# Mutations in a minibinder against a bacterial zinc ribbon domain-containing protein

Target, a zinc ribbon domain-containing protein: MGLFDKLKENFSEWLGKAKDEAVEKVADAAREKAEDAVDGAMDRAREKAEERREEKEKAEAEEQKAREESRVCEKCGRKAEPSEKFCPDCGGKIVERRRVCVKCGHAAKEGEKFCSQCGGEIVEKTV

Starting design: SVEELFNSLSPENYAFVRFVIYKMIERGADEDTAEELGDILEEIAEKDPDYKEGVRFFRLLLKEQ

All structures and outcomes here were computed, so every statement about binding is a prediction and not a measurement.

1. With Y14M + I40Q + I44V, predicted binding was much stronger than for the starting design. The flexible M14 kept the tyrosine's contact with the target's L15 and V23, and exchanged A18 for K19. Q40 lay against target A41, R44 and A45 as isoleucine had, but its amide added a hydrogen bond to R44. V44 met target A37, where isoleucine had found no steady partner. Their separate contributions were unknown, and all three mutations entered the working design.

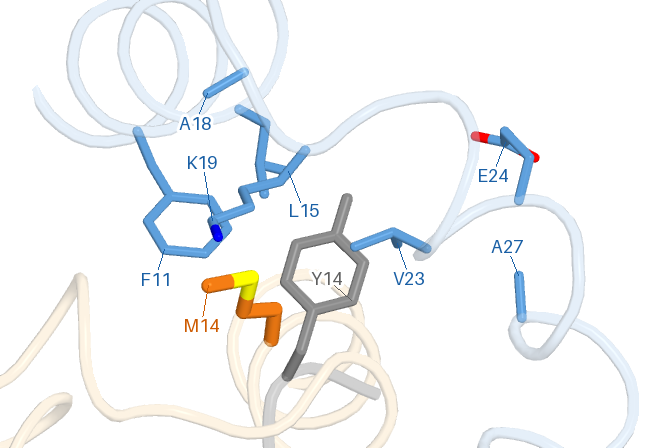
Y14M near target L15, A18, K19 and V23, with the old side chain gray, the new one orange and the target's residues blue. Here and below, any dashes link polar atoms that lie close in one sampled model; a bond that most other predictions lack is treated as absent in the text.

2. The calculation strongly disfavored Q40E + D50Q. E40 formed salt bridges with the target's R44 and K48, but Q50, lacking the aspartate's charge, gave up a salt bridge to target K33. The binder's M14 also left target L15 and K19. The new ion pairs apparently did not offset these losses, and the working design stood.

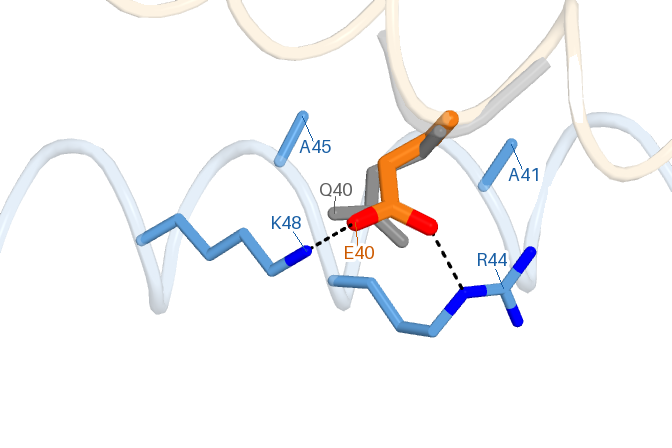
Q40E with target A41, R44, A45 and K48.

3. E12I + R27D was expected to be a weaker binder and was set aside. R27 had paired with the target's D39 and D43, although it lay near the like-charged R46. Aspartate reversed this arrangement, pairing with R46 and abandoning both acids, which was probably a poor exchange. I12 meanwhile contacted target A30 in place of V26.

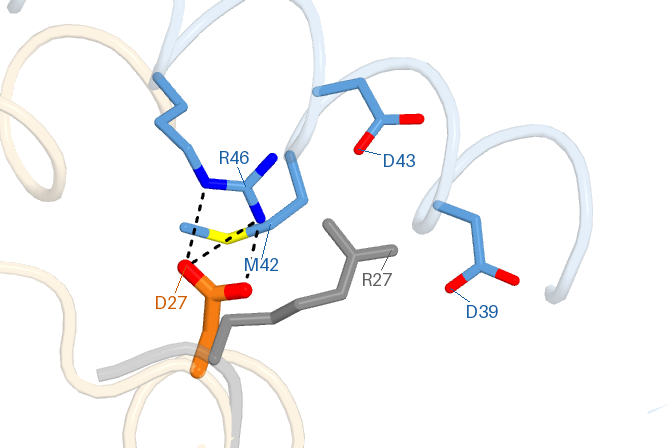
R27D among target D39, M42, D43 and R46.

4. The modelled interface deteriorated with E12A + D50Q + Y51I. The short A12 only grazed the target's V26, Q50 again lost the salt bridge to target K33, and I51 failed to hold the contact that the tyrosine had made with target A34. Each mutation removed an interaction without supplying another, and none was kept.

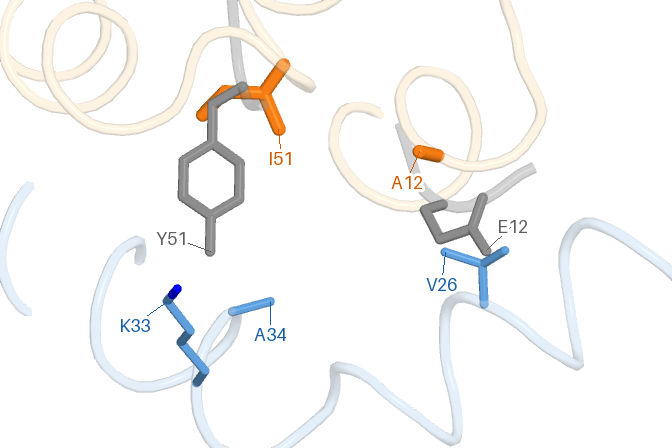
E12A and Y51I with target V26, K33 and A34.

5. E31P + L61F made the binder much less likely to bind, by the model. P31 still touched the target's L3, and F61 added target W14 to the leucine's contact with L7. Elsewhere, the binder's F6 lost target F11 and its M14 lost target L15. The larger ring may have disturbed this hydrophobic cluster, or proline may have strained the binder's third helix. Both mutations were dropped.

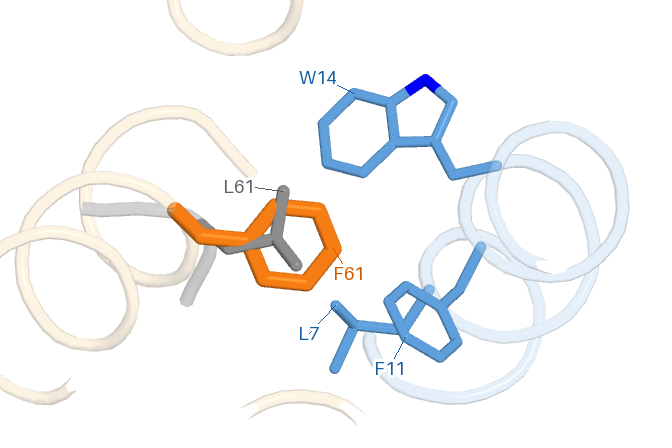
L61F beside target L7, F11 and W14.

6. Predicted binding was far weaker for M14W + R18M, which was discarded. The model could not place this binder reliably, so its contacts could not be read. In the working design, M14 had nestled against the target's L15, K19 and V23, while R18 had touched target F11 and paired with E24. A bulky indole may have fitted poorly, and methionine could not replace the arginine's charge.

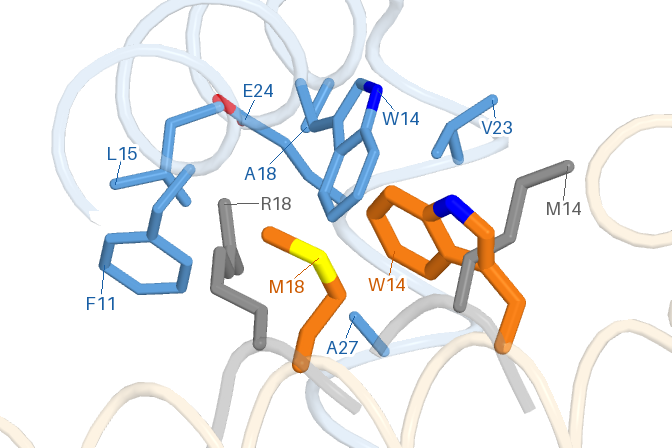
R18M and M14W near target F11, L15, V23 and E24.

7. E3R + I21L + D32A + Q65F was heavily disfavored by the calculation and went no further. R3 leaned more closely on the target's W14, and A32 remained marginal. F65 reached target L3, L7 and F11 but sacrificed the glutamine's hydrogen bond to the L3 backbone. L21 moved to target L15 from the L7, K8 and F11 surface that isoleucine had covered. The added hydrophobic groups seemed to have rearranged the packing more than they reinforced it.

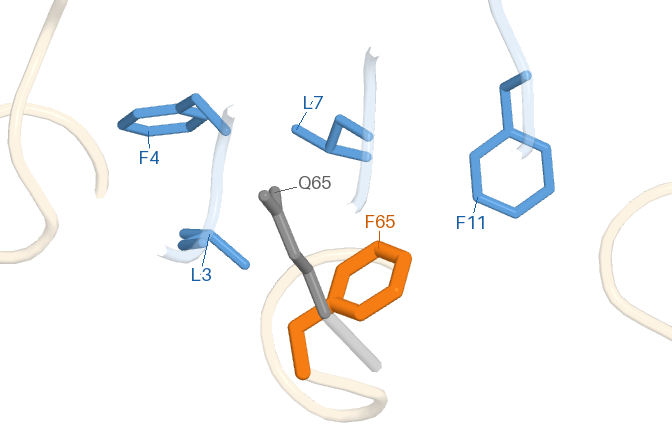
Q65F with target L3, F4, L7 and F11.

8. D30S + E31K + D50Q left the binder less likely to bind, by the model. Serine forfeited the salt bridge from D30 to the target's R53, K31 only brushed target L3 and F4, and Q50 once more released target K33. Every variant containing D50Q had been disfavored, which suggested a role for that acid, although it was never changed alone. The working design was retained.

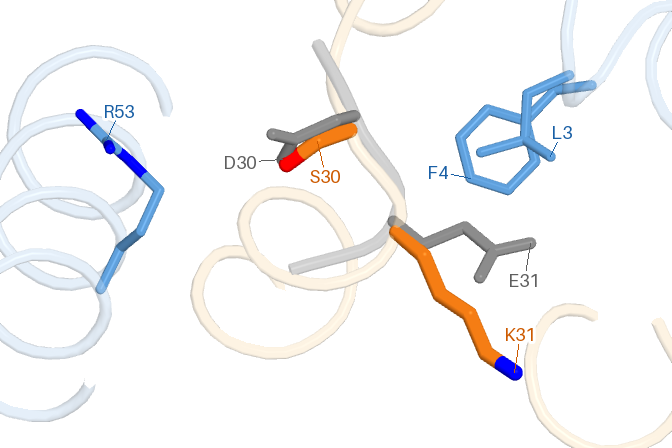
D30S and E31K with target L3, F4 and R53.

9. The modelled interface deteriorated sharply with T33E + F57I + L62Y, and the set was rejected. E33 gained a salt bridge to the target's R46, and Y62 reached target L3. However, F57 had rested against the aromatic rings of target F11 and W14, and the smaller isoleucine held neither. The loss of that aromatic packing was a plausible cause.

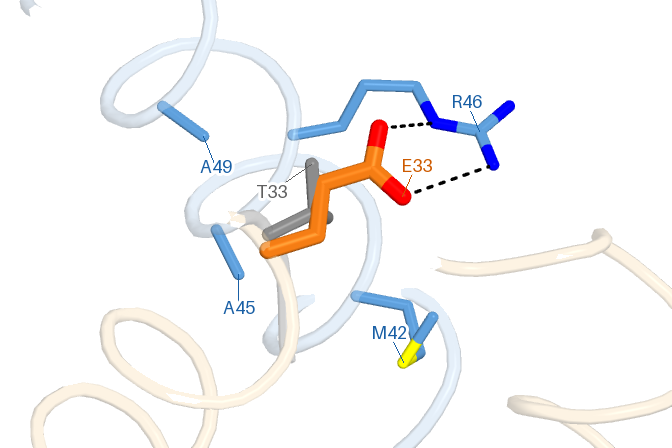
T33E with target M42, A45, R46 and A49.

10. Predicted binding was essentially unchanged by E36I + L37F + Q65V. I36 kept the glutamate's neighbors, the target's A45, K48, A49 and R52, but lost the salt bridge to R52, which the binder's E35 took up. F37 added target V38 to A41 and M42, and V65 traded a hydrogen bond to the target backbone for contact with its L7. Gains and losses appeared to balance, and the working design stayed as it was.

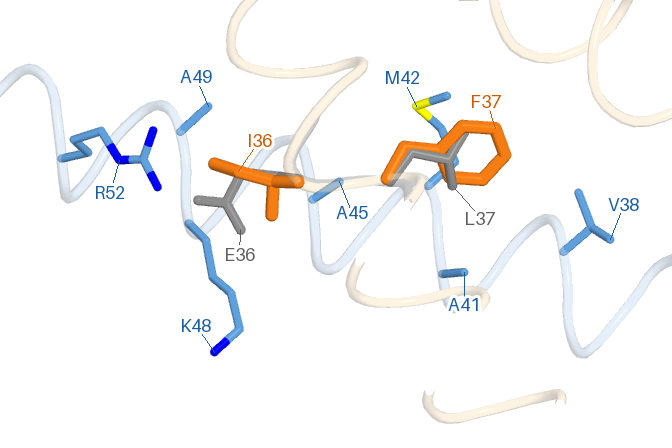
E36I and L37F along target V38, A41, M42, A45, K48, A49 and R52.

11. V20A + Y22S was expected to be a weaker binder. A20 still met the target's V38, though with less hydrophobic surface to offer. Y22 had lain along target K8, whose long aliphatic stem suits an aromatic ring, whereas serine only skimmed target L15. The binder's F6 also lost target F11 and L15. Neither truncation was adopted.

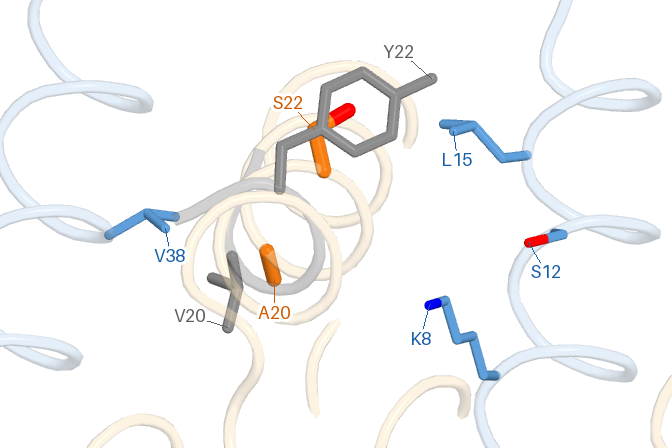
V20A and Y22S with target K8, S12, L15 and V38.

12. The modelled interface improved with V2M + A29M. M2 rested on the target's W14 as valine had. In the loop after the binder's second helix, A29 had scarcely reached the target, but the longer M29 settled against target M42. This added hydrophobic contact was the more visible explanation, though the mutations were not separated. Both joined the working design.

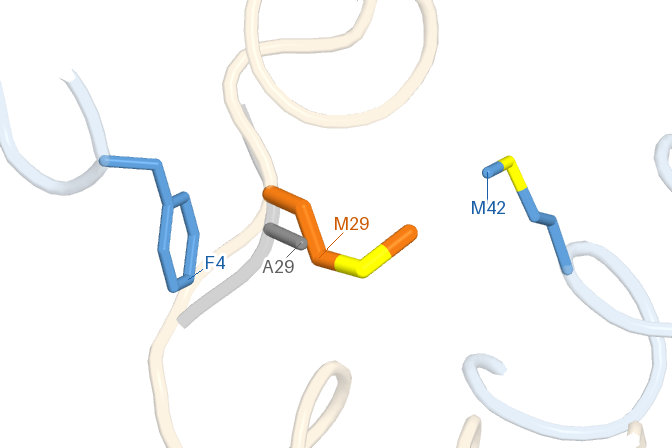
A29M with target F4 and M42.

13. The calculation favored P11L + M24A + D30E + E31A. Where proline had touched the target's A22, leucine spread across A22, V23 and V26, a nonpolar patch well suited to it. A24 kept target F4 while releasing L7, A31 kept target L3, and E30 gave up the salt bridge to target R53. Elsewhere, the binder's F6 regained target F11 and its E12 paired with target K33. No single mutation could be credited, and all four were carried into the working design.

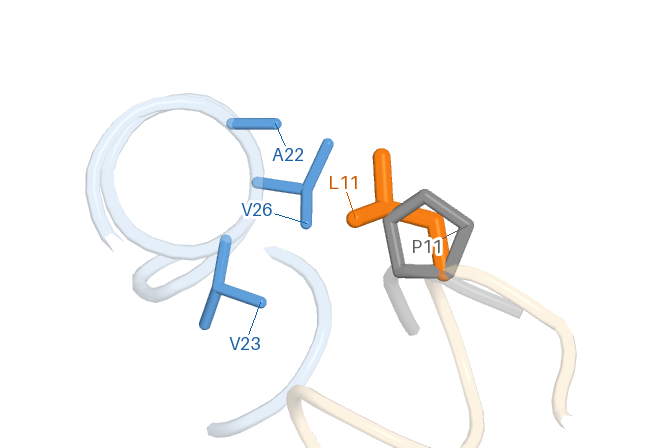
P11L with target A22, V23 and V26.

14. E12Q + A24V was much less likely to bind, by the model. The neutral Q12 could not maintain the salt bridge to the target's K33. V24 lost the alanine's contact with target F4 and only grazed L7 and M42. Since the larger methionine had also reached F4, valine's branched shape was a likelier difficulty than its size. The pair was not kept.

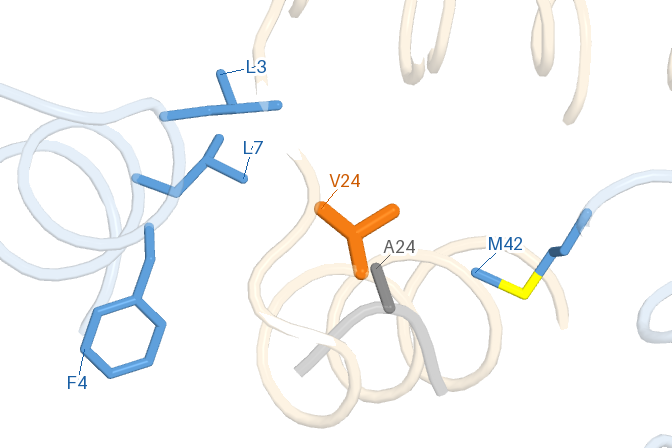
A24V with target L3, F4, L7 and M42.

15. With F6Y + E36K, predicted binding became much weaker. The binder shifted on the target, and Y6 retained the target's W14 and L15 but lost F11 and K19. K36 left target K48 and R52 for A41, R44 and A45. An uncharged isoleucine had been tolerated there in step 10, so repulsion from this basic stretch seemed more relevant than the lost R52 salt bridge, although the tyrosine hydroxyl may also have interfered. The working design was unchanged.

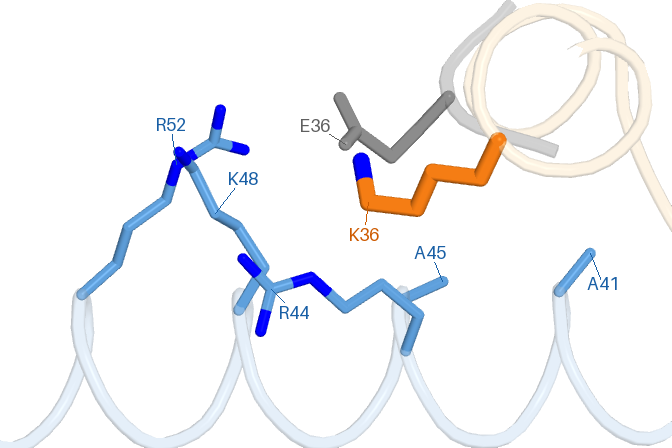
E36K with target A41, R44, A45, K48 and R52.

16. R18T + K23T was expected to be a far weaker binder and was abandoned. R18 had formed salt bridges with the target's D20 and E24, and K23 with target E35 and D39. The short, neutral threonines made none of these, leaving T18 against target F11 and T23 against target E35 and V38. The binder adopted a different pose, suggesting that these charges had helped to align its second helix.

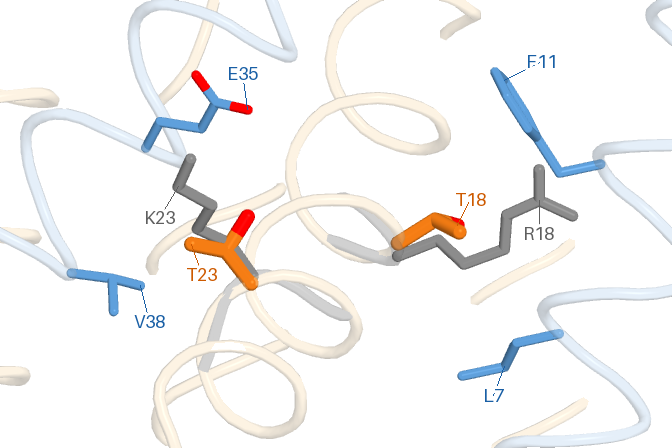
R18T and K23T with target L7, F11, E35 and V38, the old binder laid onto the new pose.

17. F19H + Y51V caused a large deterioration in the modelled interface. F19 had spanned the target's R31, A34, E35 and V38, whereas the smaller, more polar histidine kept only R31 and V38. V51, like isoleucine in step 4, lost target A34. Both rings had apparently served to cover that alanine, and both stayed in the working design.

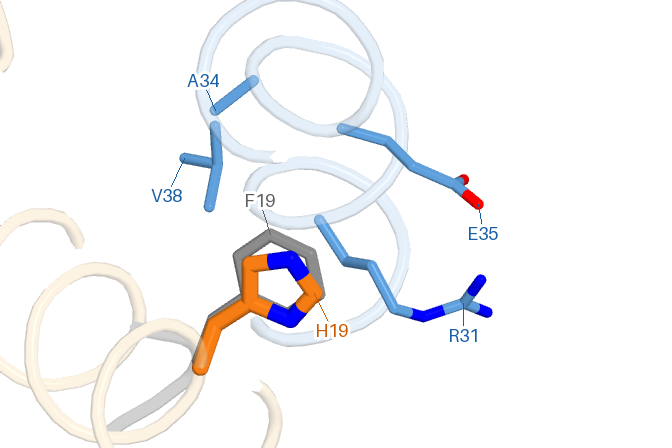
F19H with target R31, A34, E35 and V38.

18. The calculation judged A24E + E30D much less favorable, and neither mutation was taken forward. D30 restored the salt bridge to the target's R53. E24 still touched target F4, but placed a carboxylate beside a hydrophobic ring, where shedding water was probably costly. The binder's F6 and M14 also lost target F11 and L15, respectively.

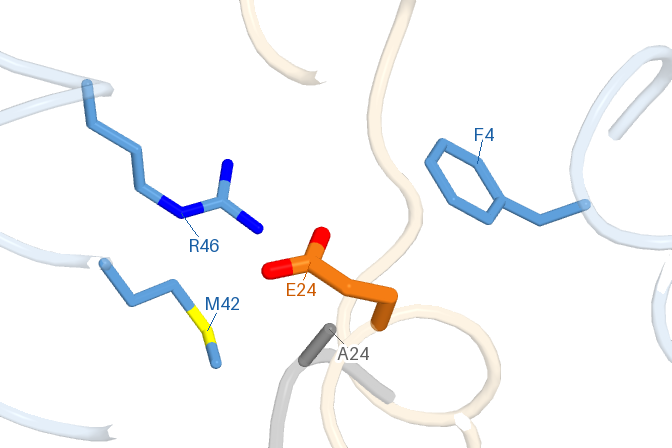
A24E with target F4, M42 and R46.

19. Predicted binding was considerably weaker with Y22A + E30R, so the working design remained. A22 lost the tyrosine's contact with the target's K8, echoing step 11. R30, like the glutamate before it, hardly touched target F4, so its contacts explained little. The binder's F16 also lost target V38, and its E12 lost the salt bridge to target K33.

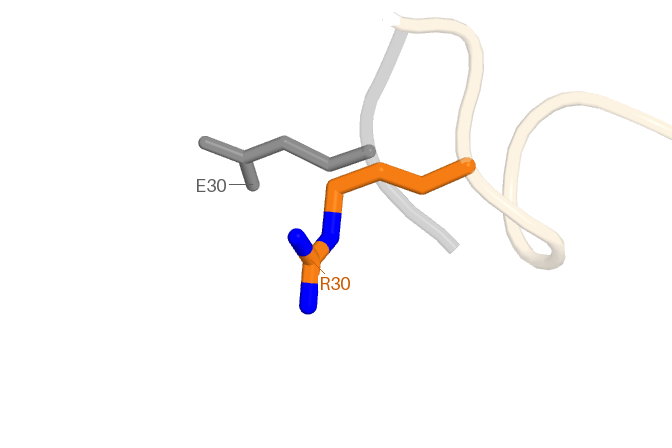
E30R, with no target residue close enough to be drawn.

The best design overall was the one reached in step 13, carrying V2M + P11L + Y14M + M24A + A29M + D30E + E31A + I40Q + I44V. Its interface was confidently modelled, and it was expected to be a much stronger binder than the starting design.

Final design: SMEELFNSLSLENMAFVRFVIYKAIERGMEADTAEELGDQLEEVAEKDPDYKEGVRFFRLLLKEQ

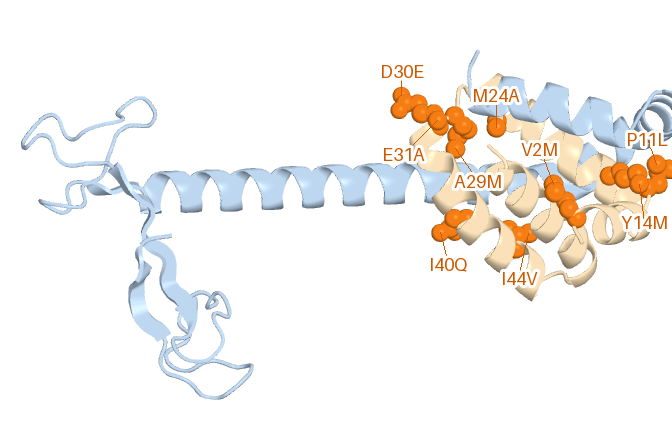
The final complex, with the target pale blue, the binder pale orange and the side chains that differ from the start shown as orange spheres.

The predictions favored a binder that covered the hydrophobic faces of the target's helices, although all the evidence came from combined mutations. The binder's F6, M14, I21 and F57 covered the target's L7, F11, W14 and L15, and its aliphatic L11 covered target A22, V23 and V26. Aromatic rings were preferred at binder positions 19 and 51, against target A34, and at 22, along target K8. Near target F4 and M42, the favored combination was alanine at binder position 24 and methionine at 29.

Around this packing, the predictions favored long basic side chains at binder positions 18, 23 and 27, facing the target's D20, E24, E35, D39 and D43. They favored acids at binder positions 12 and 50, each of which paired with target K33 at some stage, and glutamine at 40, hydrogen-bonded to target R44. The changes to avoid, by the model, were trimming the binder's aromatic rings, removing those charges, or placing tryptophan at 14, valine or glutamate at 24, or lysine at 36. New salt bridges did not rescue predicted binding when established packing was lost.